User: The target is a (2Fe-2S)-binding protein from a Deltaproteobacteria bacterium.

Target sequence: MPVRFHFPDGQECEVESYSQLNLLAHAQIAERSVQSRCGGHRECGTCRVRIESGKVNEPSAEELELLHRAGAAPGMRLACQVFPESADPAGQPVVVRVPGEKFVDARGKSRR

Starting nanobody, numbered sequentially: EVQLVESGGGLVQAGGSLRLSCAASGSTFSSFLQRWYRQAPGKQRELVASITSGGIKKYVDSVKGRFTISRDNAENTLYLQMNSLKPEDTAVYYCWDLTLNGGNYEYWGQGTQVTVSS

This is the structural model for those sequences.
Amino acid sequence: MPVRFHFPDGQECEVESYSQLNLLAHAQIAERSVQSRCGGHRECGTCRVRIESGKVNEPSAEELELLHRAGAAPGMRLACQVFPESADPAGQPVVVRVPGEKFVDARGKSRR
Amino acid sequence: EVQLVESGGGLVQAGGSLRLSCAASGSTFSSFLQRWYRQAPGKQRELVASITSGGIKKYVDSVKGRFTISRDNAENTLYLQMNSLKPEDTAVYYCWDLTLNGGNYEYWGQGTQVTVSS
Repeated sequence: MPVRFHFPDGQECEVESYSQLNLLAHAQIAERSVQSRCGGHRECGTCRVRIESGKVNEPSAEELELLHRAGAAPGMRLACQVFPESADPAGQPVVVRVPGEKFVDARGKSRR
Repeated sequence: EVQLVESGGGLVQAGGSLRLSCAASGSTFSSFLQRWYRQAPGKQRELVASITSGGIKKYVDSVKGRFTISRDNAENTLYLQMNSLKPEDTAVYYCWDLTLNGGNYEYWGQGTQVTVSS
């Protein structure tokens, strides 16, 4: 079952899913990038994506707090915190939409 | 801090061979996917070879049959055996590692120069 990325330039790519790897790592395997100012450390809030379909882990409270402080639109996830679930026996793809916007690094924001 | 260190580069005549090594310094980590890239003067960096933790190997067409990627799992050391070298293989060669431990980070080596004279 693959992870399928839809990039803002209209390009699409697929990579075999690995439940031990986050979506940033999947993009790296496909030789594409998703923005991440902190490199996947759940600090910056810039690696926002939408999960359009497929089974993934539920967000942690820490992920949700960072998304809120970063001002993320409802339903967004942080790609560094999203892992495909290997327990889906149907093998349905995890479909990921990568936004075209560049996001501001939340580490410089106060009172969020 | 983990650092990848390449060695084994140098000057060699066409038709010759070199073996590149890539060893991690610092903390022990577990690799998921490892690659060799190269960058010739005036060109973009290109993938040369890759190997998964399960041993699946892939090569760019221009090096198939001449280059072999391998790893020593006990030493966590990546190799590139380069045979039948051509002047077109002249480049800085970089190792690259995508880890399983420590949050799925990628690491790059500093590069080692390979120069193939005619």

Advisor: All structures and binding effects here are computed from predicted interfaces, not measured.

User: What happens when the nanobody gets Phe32Tyr, Leu33Phe and Thr99Leu?

Advisor: This mutant is predicted to diminish binding. In CDR1, Phe32 rests against target Tyr18, Leu21 and Ile29, and Leu33 grazes that same isoleucine, while Thr99 in CDR3 has no consistent partner. The mutant cannot be placed reliably, perhaps because bulkier side chains crowd this hydrophobic patch.

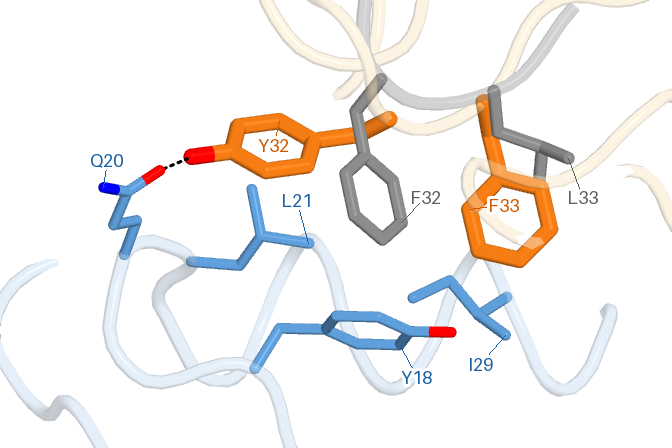
Phe32Tyr and Leu33Phe near target Tyr18, Leu21 and Ile29, with old side chains gray, new ones orange and target residues blue. Each close-up shows one of several predicted models, with close polar atoms joined by dashes; the text goes by what most predictions agree on, which may be fewer bonds.

User: What about Leu98Gln with Tyr105His?

Advisor: The pair is predicted to diminish binding. These CDR3 positions originally touch target Ala25 and His41, respectively, and afterward no dependable complex emerges. Losing nonpolar surface may matter, though either swap could be responsible.

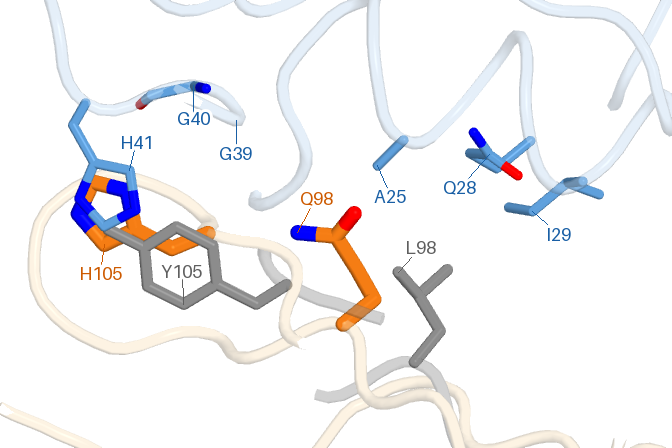
Leu98Gln and Tyr105His beside target Ala25, Ile29 and His41.

User: And Leu33Glu, Arg35Val and Tyr105Phe?

Advisor: Together they are predicted to diminish binding, leaving the nanobody's position uncertain. Its Leu33 and Arg35 originally brush target Ile29, with the arginine also near target Gln28 and Glu31. Adding negative charge and removing positive charge near that glutamate could be unfavorable, but the ring facing target His41 also loses its hydroxyl.

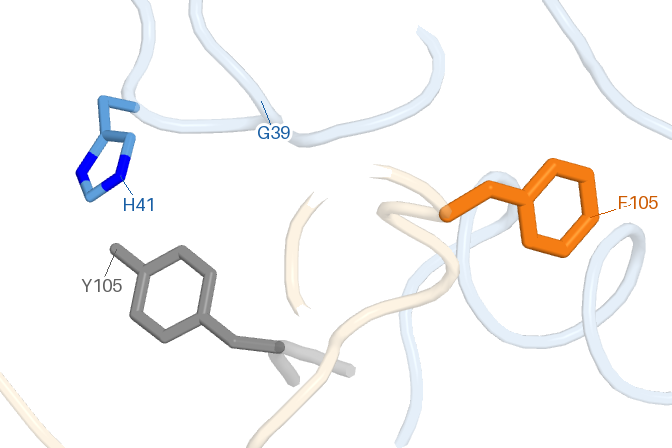
Tyr105Phe overlaid on the earlier pose, near target Gly39 and His41.

User: What does Phe32Tyr do alone?

Advisor: By itself, it is predicted to diminish binding. One added hydroxyl turns a ring seated on target Tyr18, Leu21 and Ile29 into one with no clear placement. The patch probably accommodates a polar tip poorly.

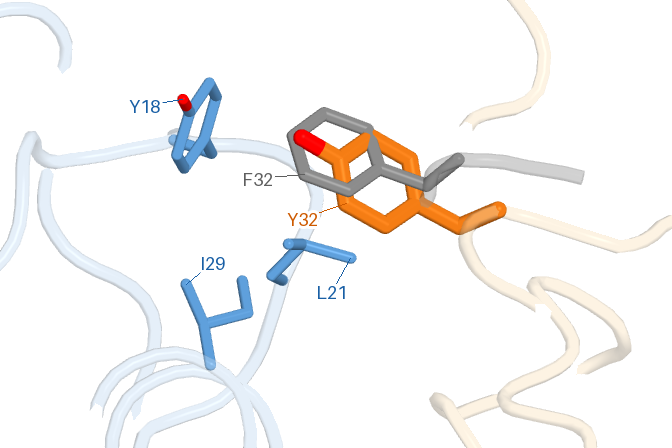
Phe32Tyr with target Tyr18, Leu21 and Ile29.

User: How about Leu33Asn and Glu106Asp?

Advisor: Binding is predicted to diminish. The original residues lightly touch target Ile29 and Gln28, respectively, and the mutant has no trustworthy arrangement. Asparagine may suit a hydrophobic neighbor poorly, or aspartate may be too short.

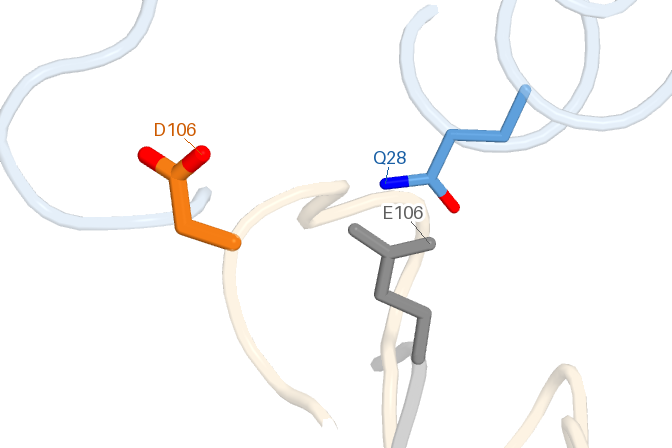
Glu106Asp superimposed on the earlier pose, beside target Gln28.

User: What comes of Tyr105Pro?

Advisor: This swap is predicted to diminish binding. It removes the ring lying against target His41, and the docking becomes uncertain. Proline also restricts the backbone, which might distort CDR3.

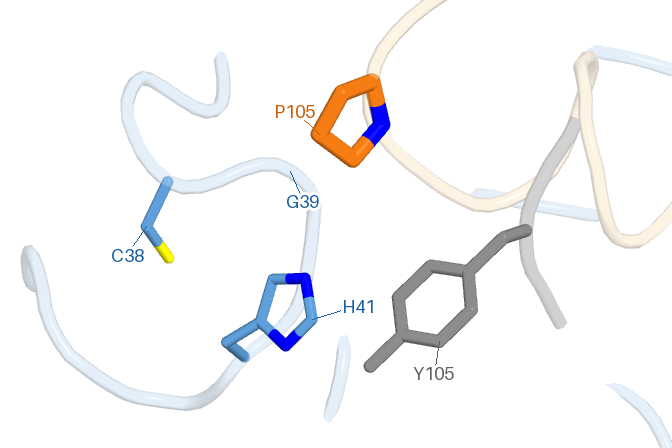
Tyr105Pro placed on the earlier pose, near target Cys38, Gly39 and His41.

User: And Arg35Pro with Tyr105Leu?

Advisor: The prediction is diminished binding, with no settled complex. Leucine replaces the aromatic contact with target His41, while proline removes arginine's reach toward target Gln28, Ile29 and Glu31 and may disturb the nanobody's fold.

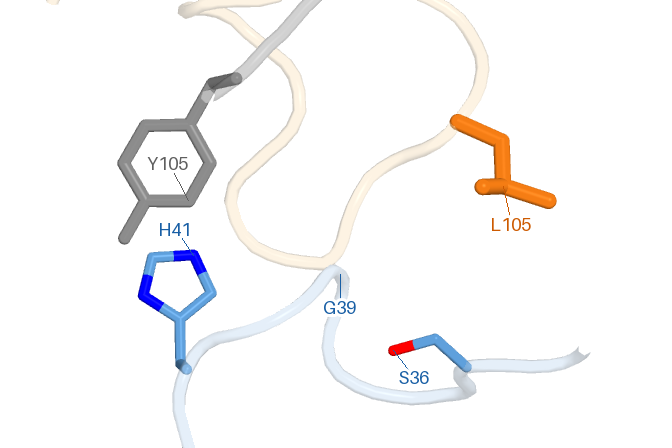
Tyr105Leu overlaid on the earlier pose, with target Ser36, Gly39 and His41.

User: What about Leu33Met with Tyr105Lys?

Advisor: This mutant is predicted to boost binding and becomes the parent sequence. Met33 sits against target Ile29, which leucine only grazed, and the nanobody's Arg35 now settles there too. Lys105 keeps the contact with target His41 and adds a hydrogen bond to it. Flexible, unbranched side chains may reach these partners better, though neither swap can take sole credit.

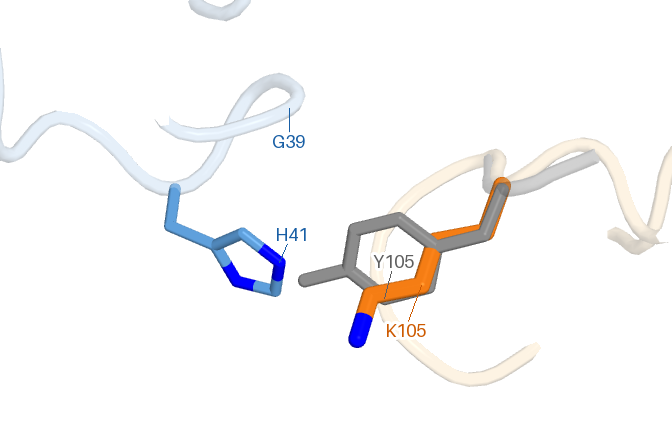
Tyr105Lys beside target Gly39 and His41.

User: From that parent sequence, what do Phe32Gln and Gly103Lys do?

Advisor: They are predicted to diminish binding sharply, and the binding mode becomes unclear. Polar glutamine replaces the ring on target Tyr18 and Leu21, while lysine adds bulk where glycine skims target Asn22. Either lost hydrophobic contact or crowding could explain it.

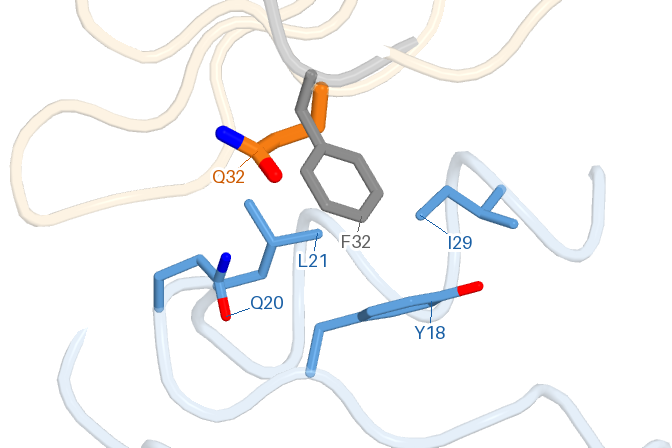
Phe32Gln superimposed on the earlier pose, near target Tyr18, Leu21 and Ile29.

User: How do Leu98Ile and Glu106Asn fare?

Advisor: Predicted binding is essentially unchanged, so the parent sequence stays. Position 98 keeps target Ala25 but trades target Ile29 for Gln28. Asn106 hydrogen-bonds to that glutamine, where glutamate simply lay against it. Elsewhere, the nanobody's Met33 reaches target Tyr18 and its Lys58 forms a salt bridge with target Glu16, yet these additions bring no net gain.

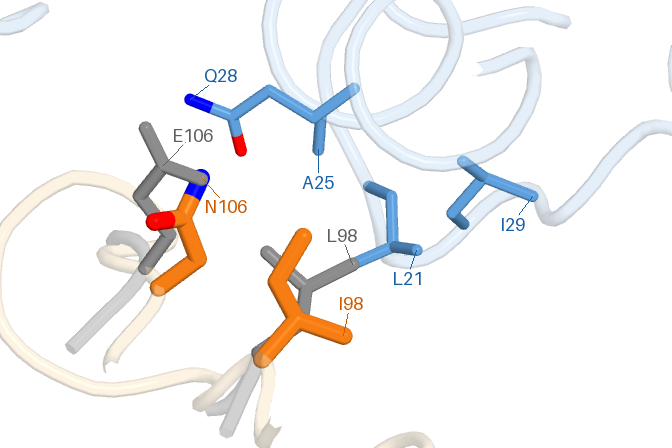
Leu98Ile and Glu106Asn with target Ala25, Gln28 and Ile29.

User: What about Phe32Ile, Leu100Phe and Gly103Tyr?

Advisor: This combination is predicted to diminish binding greatly. In the parent sequence, Phe32 meets target Tyr18 and Leu21, Leu100 meets target Gln20, and Gly103 lies near target Asn22. The mutant finds no convincing fit, possibly because CDR1 loses a useful ring while the new ones crowd CDR3.

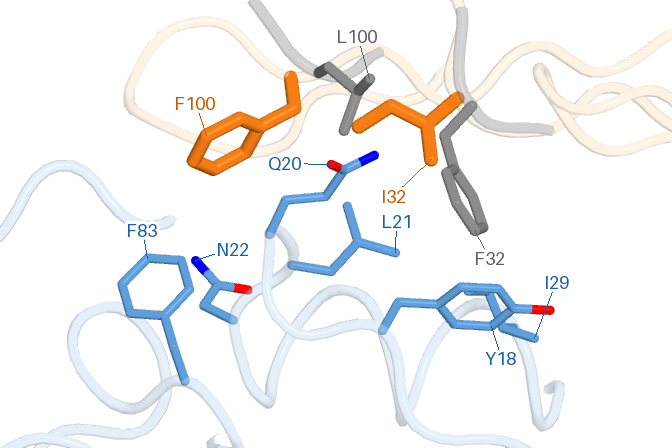
Phe32Ile and Leu100Phe near target Tyr18, Gln20 and Leu21.

User: And Asn104Gly?

Advisor: It is predicted to boost binding strongly and joins the parent sequence. Asn104 contacts target Leu21 and Asn22 and hydrogen-bonds to the target backbone at Gln20 and Asn22. Glycine makes only glancing contacts, but the nanobody's neighboring Gly103 gains a backbone-to-backbone hydrogen bond with target Asn22. Removing the side chain probably lets the loop fit better, outweighing the lost bonds.

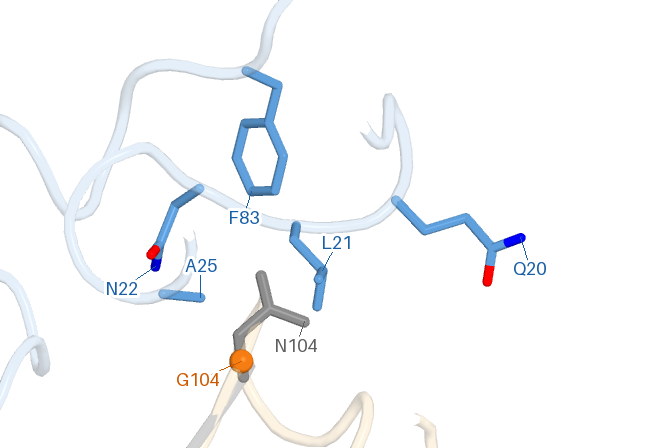
Asn104Gly beside target Gln20, Leu21, Asn22 and Ala25.

User: What do Phe32Tyr, Arg35Ile and Glu106Val do?

Advisor: Binding is predicted to diminish steeply, with no reliable orientation. By now Arg35 hydrogen-bonds to the backbone of target Ile29, and Glu106 to target Gln28, and neither replacement side chain can do that. Phe32Tyr, facing target Tyr18 and Leu21, is unfavorable alone in the starting nanobody and may contribute here.

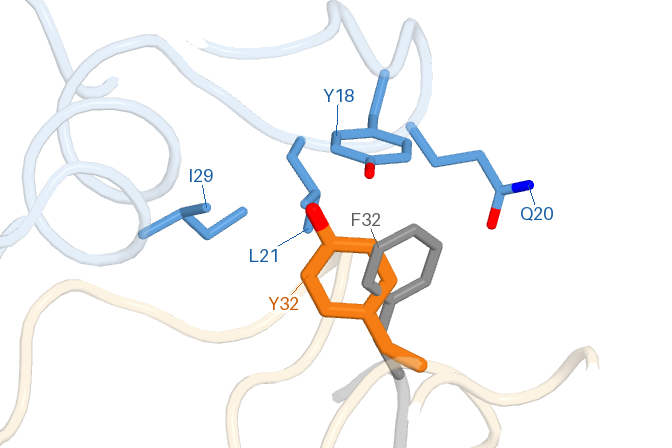
Phe32Tyr placed on the earlier pose, with target Tyr18, Leu21 and Ile29.

User: How about Thr28Ile, Thr52Ile and Glu106Gln?

Advisor: The trio is predicted to boost binding, and all three enter the parent sequence. Nanobody positions 28 in CDR1 and 52 in CDR2 have no lasting target contact before or after. Gln106 stays against target Gln28 but loses the hydrogen bond, while Leu98 gains contact with target Leu21. That extra packing may help, but the contacts do not reveal which swap matters.

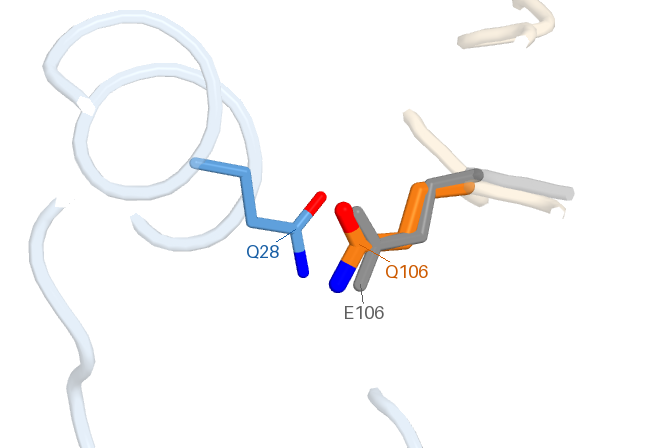
Glu106Gln next to target Gln28.

User: What happens with Gln106Tyr?

Advisor: It is predicted to diminish binding markedly. Tyrosine keeps target Gln28 and also reaches target Leu24 and Gly39. The nanobody's Arg35 gains a hydrogen bond to the backbone of target Gln28, and its Leu47 meets target Glu31, but Leu98 loses target Leu21. The large ring may shift the nanobody away from packing that matters more than the new contacts.

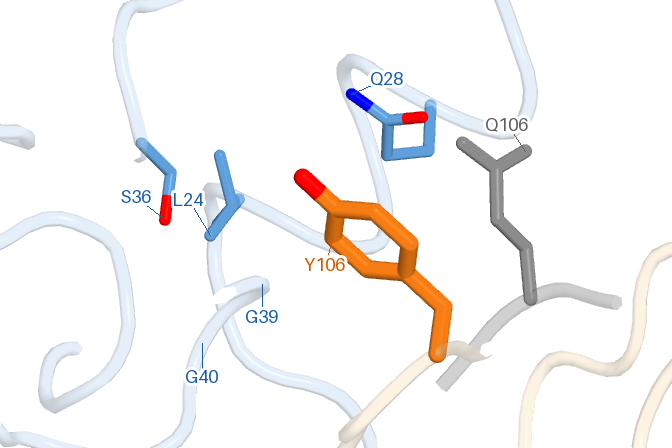
Gln106Tyr among target Leu24, Gln28 and Gly39.

User: And Leu98Phe, Leu100Ala and Gly104Arg?

Advisor: These swaps are predicted to diminish binding severely, leaving no well-defined complex. The two leucines together cover target Gln20, Leu21, Ala25 and Ile29. Phenylalanine may overfill its space, alanine may leave a gap, and arginine puts bulk where removing a side chain seems helpful.

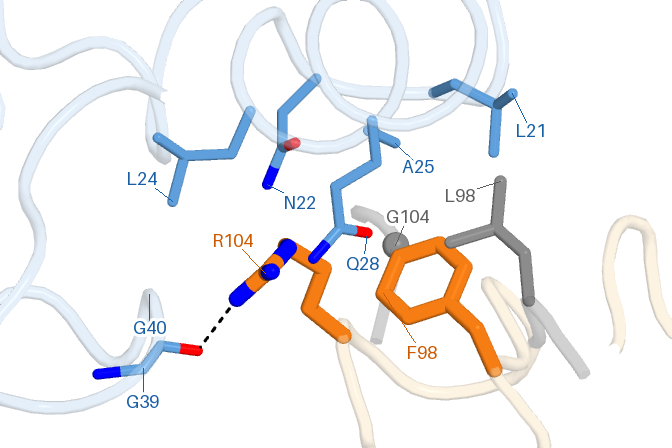
Gly104Arg and Leu98Phe near target Leu21, Asn22, Ala25 and Gln28.

User: Which design comes out best, and what does this target want?

Advisor: The best carries Thr28Ile, Leu33Met, Thr52Ile, Asn104Gly, Tyr105Lys and Glu106Gln. Together they are predicted to boost binding greatly over the start, with a confidently modelled interface.

Final sequence: EVQLVESGGGLVQAGGSLRLSCAASGSIFSSFMQRWYRQAPGKQRELVASIISGGIKKYVDSVKGRFTISRDNAENTLYLQMNSLKPEDTAVYYCWDLTLNGGGKQYWGQGTQVTVSS

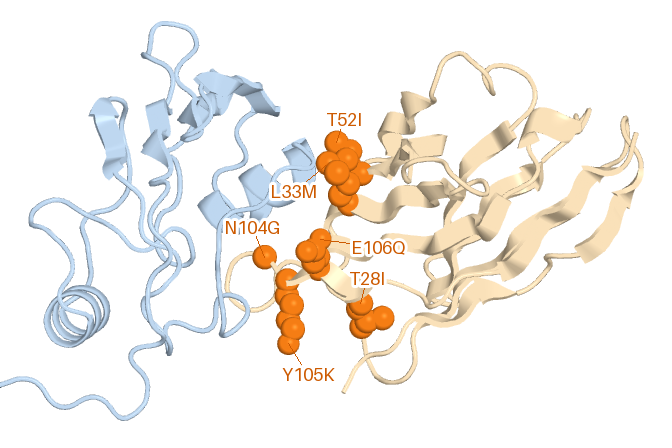
The whole final complex, with the target pale blue, the nanobody pale orange and side chains that differ from the start as orange spheres.

The predictions favor a hydrophobic center: Phe32 on target Tyr18 and Leu21, Met33 on target Ile29, Leu98 on target Leu21, Ala25 and Ile29, and Leu100 on target Gln20 and Leu21. They also favor glycines at nanobody positions 103 and 104, apparently so the loop backbone can bond to target Asn22.

Around this center, long polar side chains fit well: Arg35 bonds to the backbone of target Ile29, Lys105 lies against target His41, and Gln106 against target Gln28. The nanobody's Trp96 also touches that glutamine and its framework Tyr37 hydrogen-bonds to target Glu31, though no mutant tests either.

The clearest things to avoid in the nanobody are tyrosine at 32 or 106 and proline at 105. Less directly, combined swaps argue against bulky residues at 103 and 104, or giving up Arg35.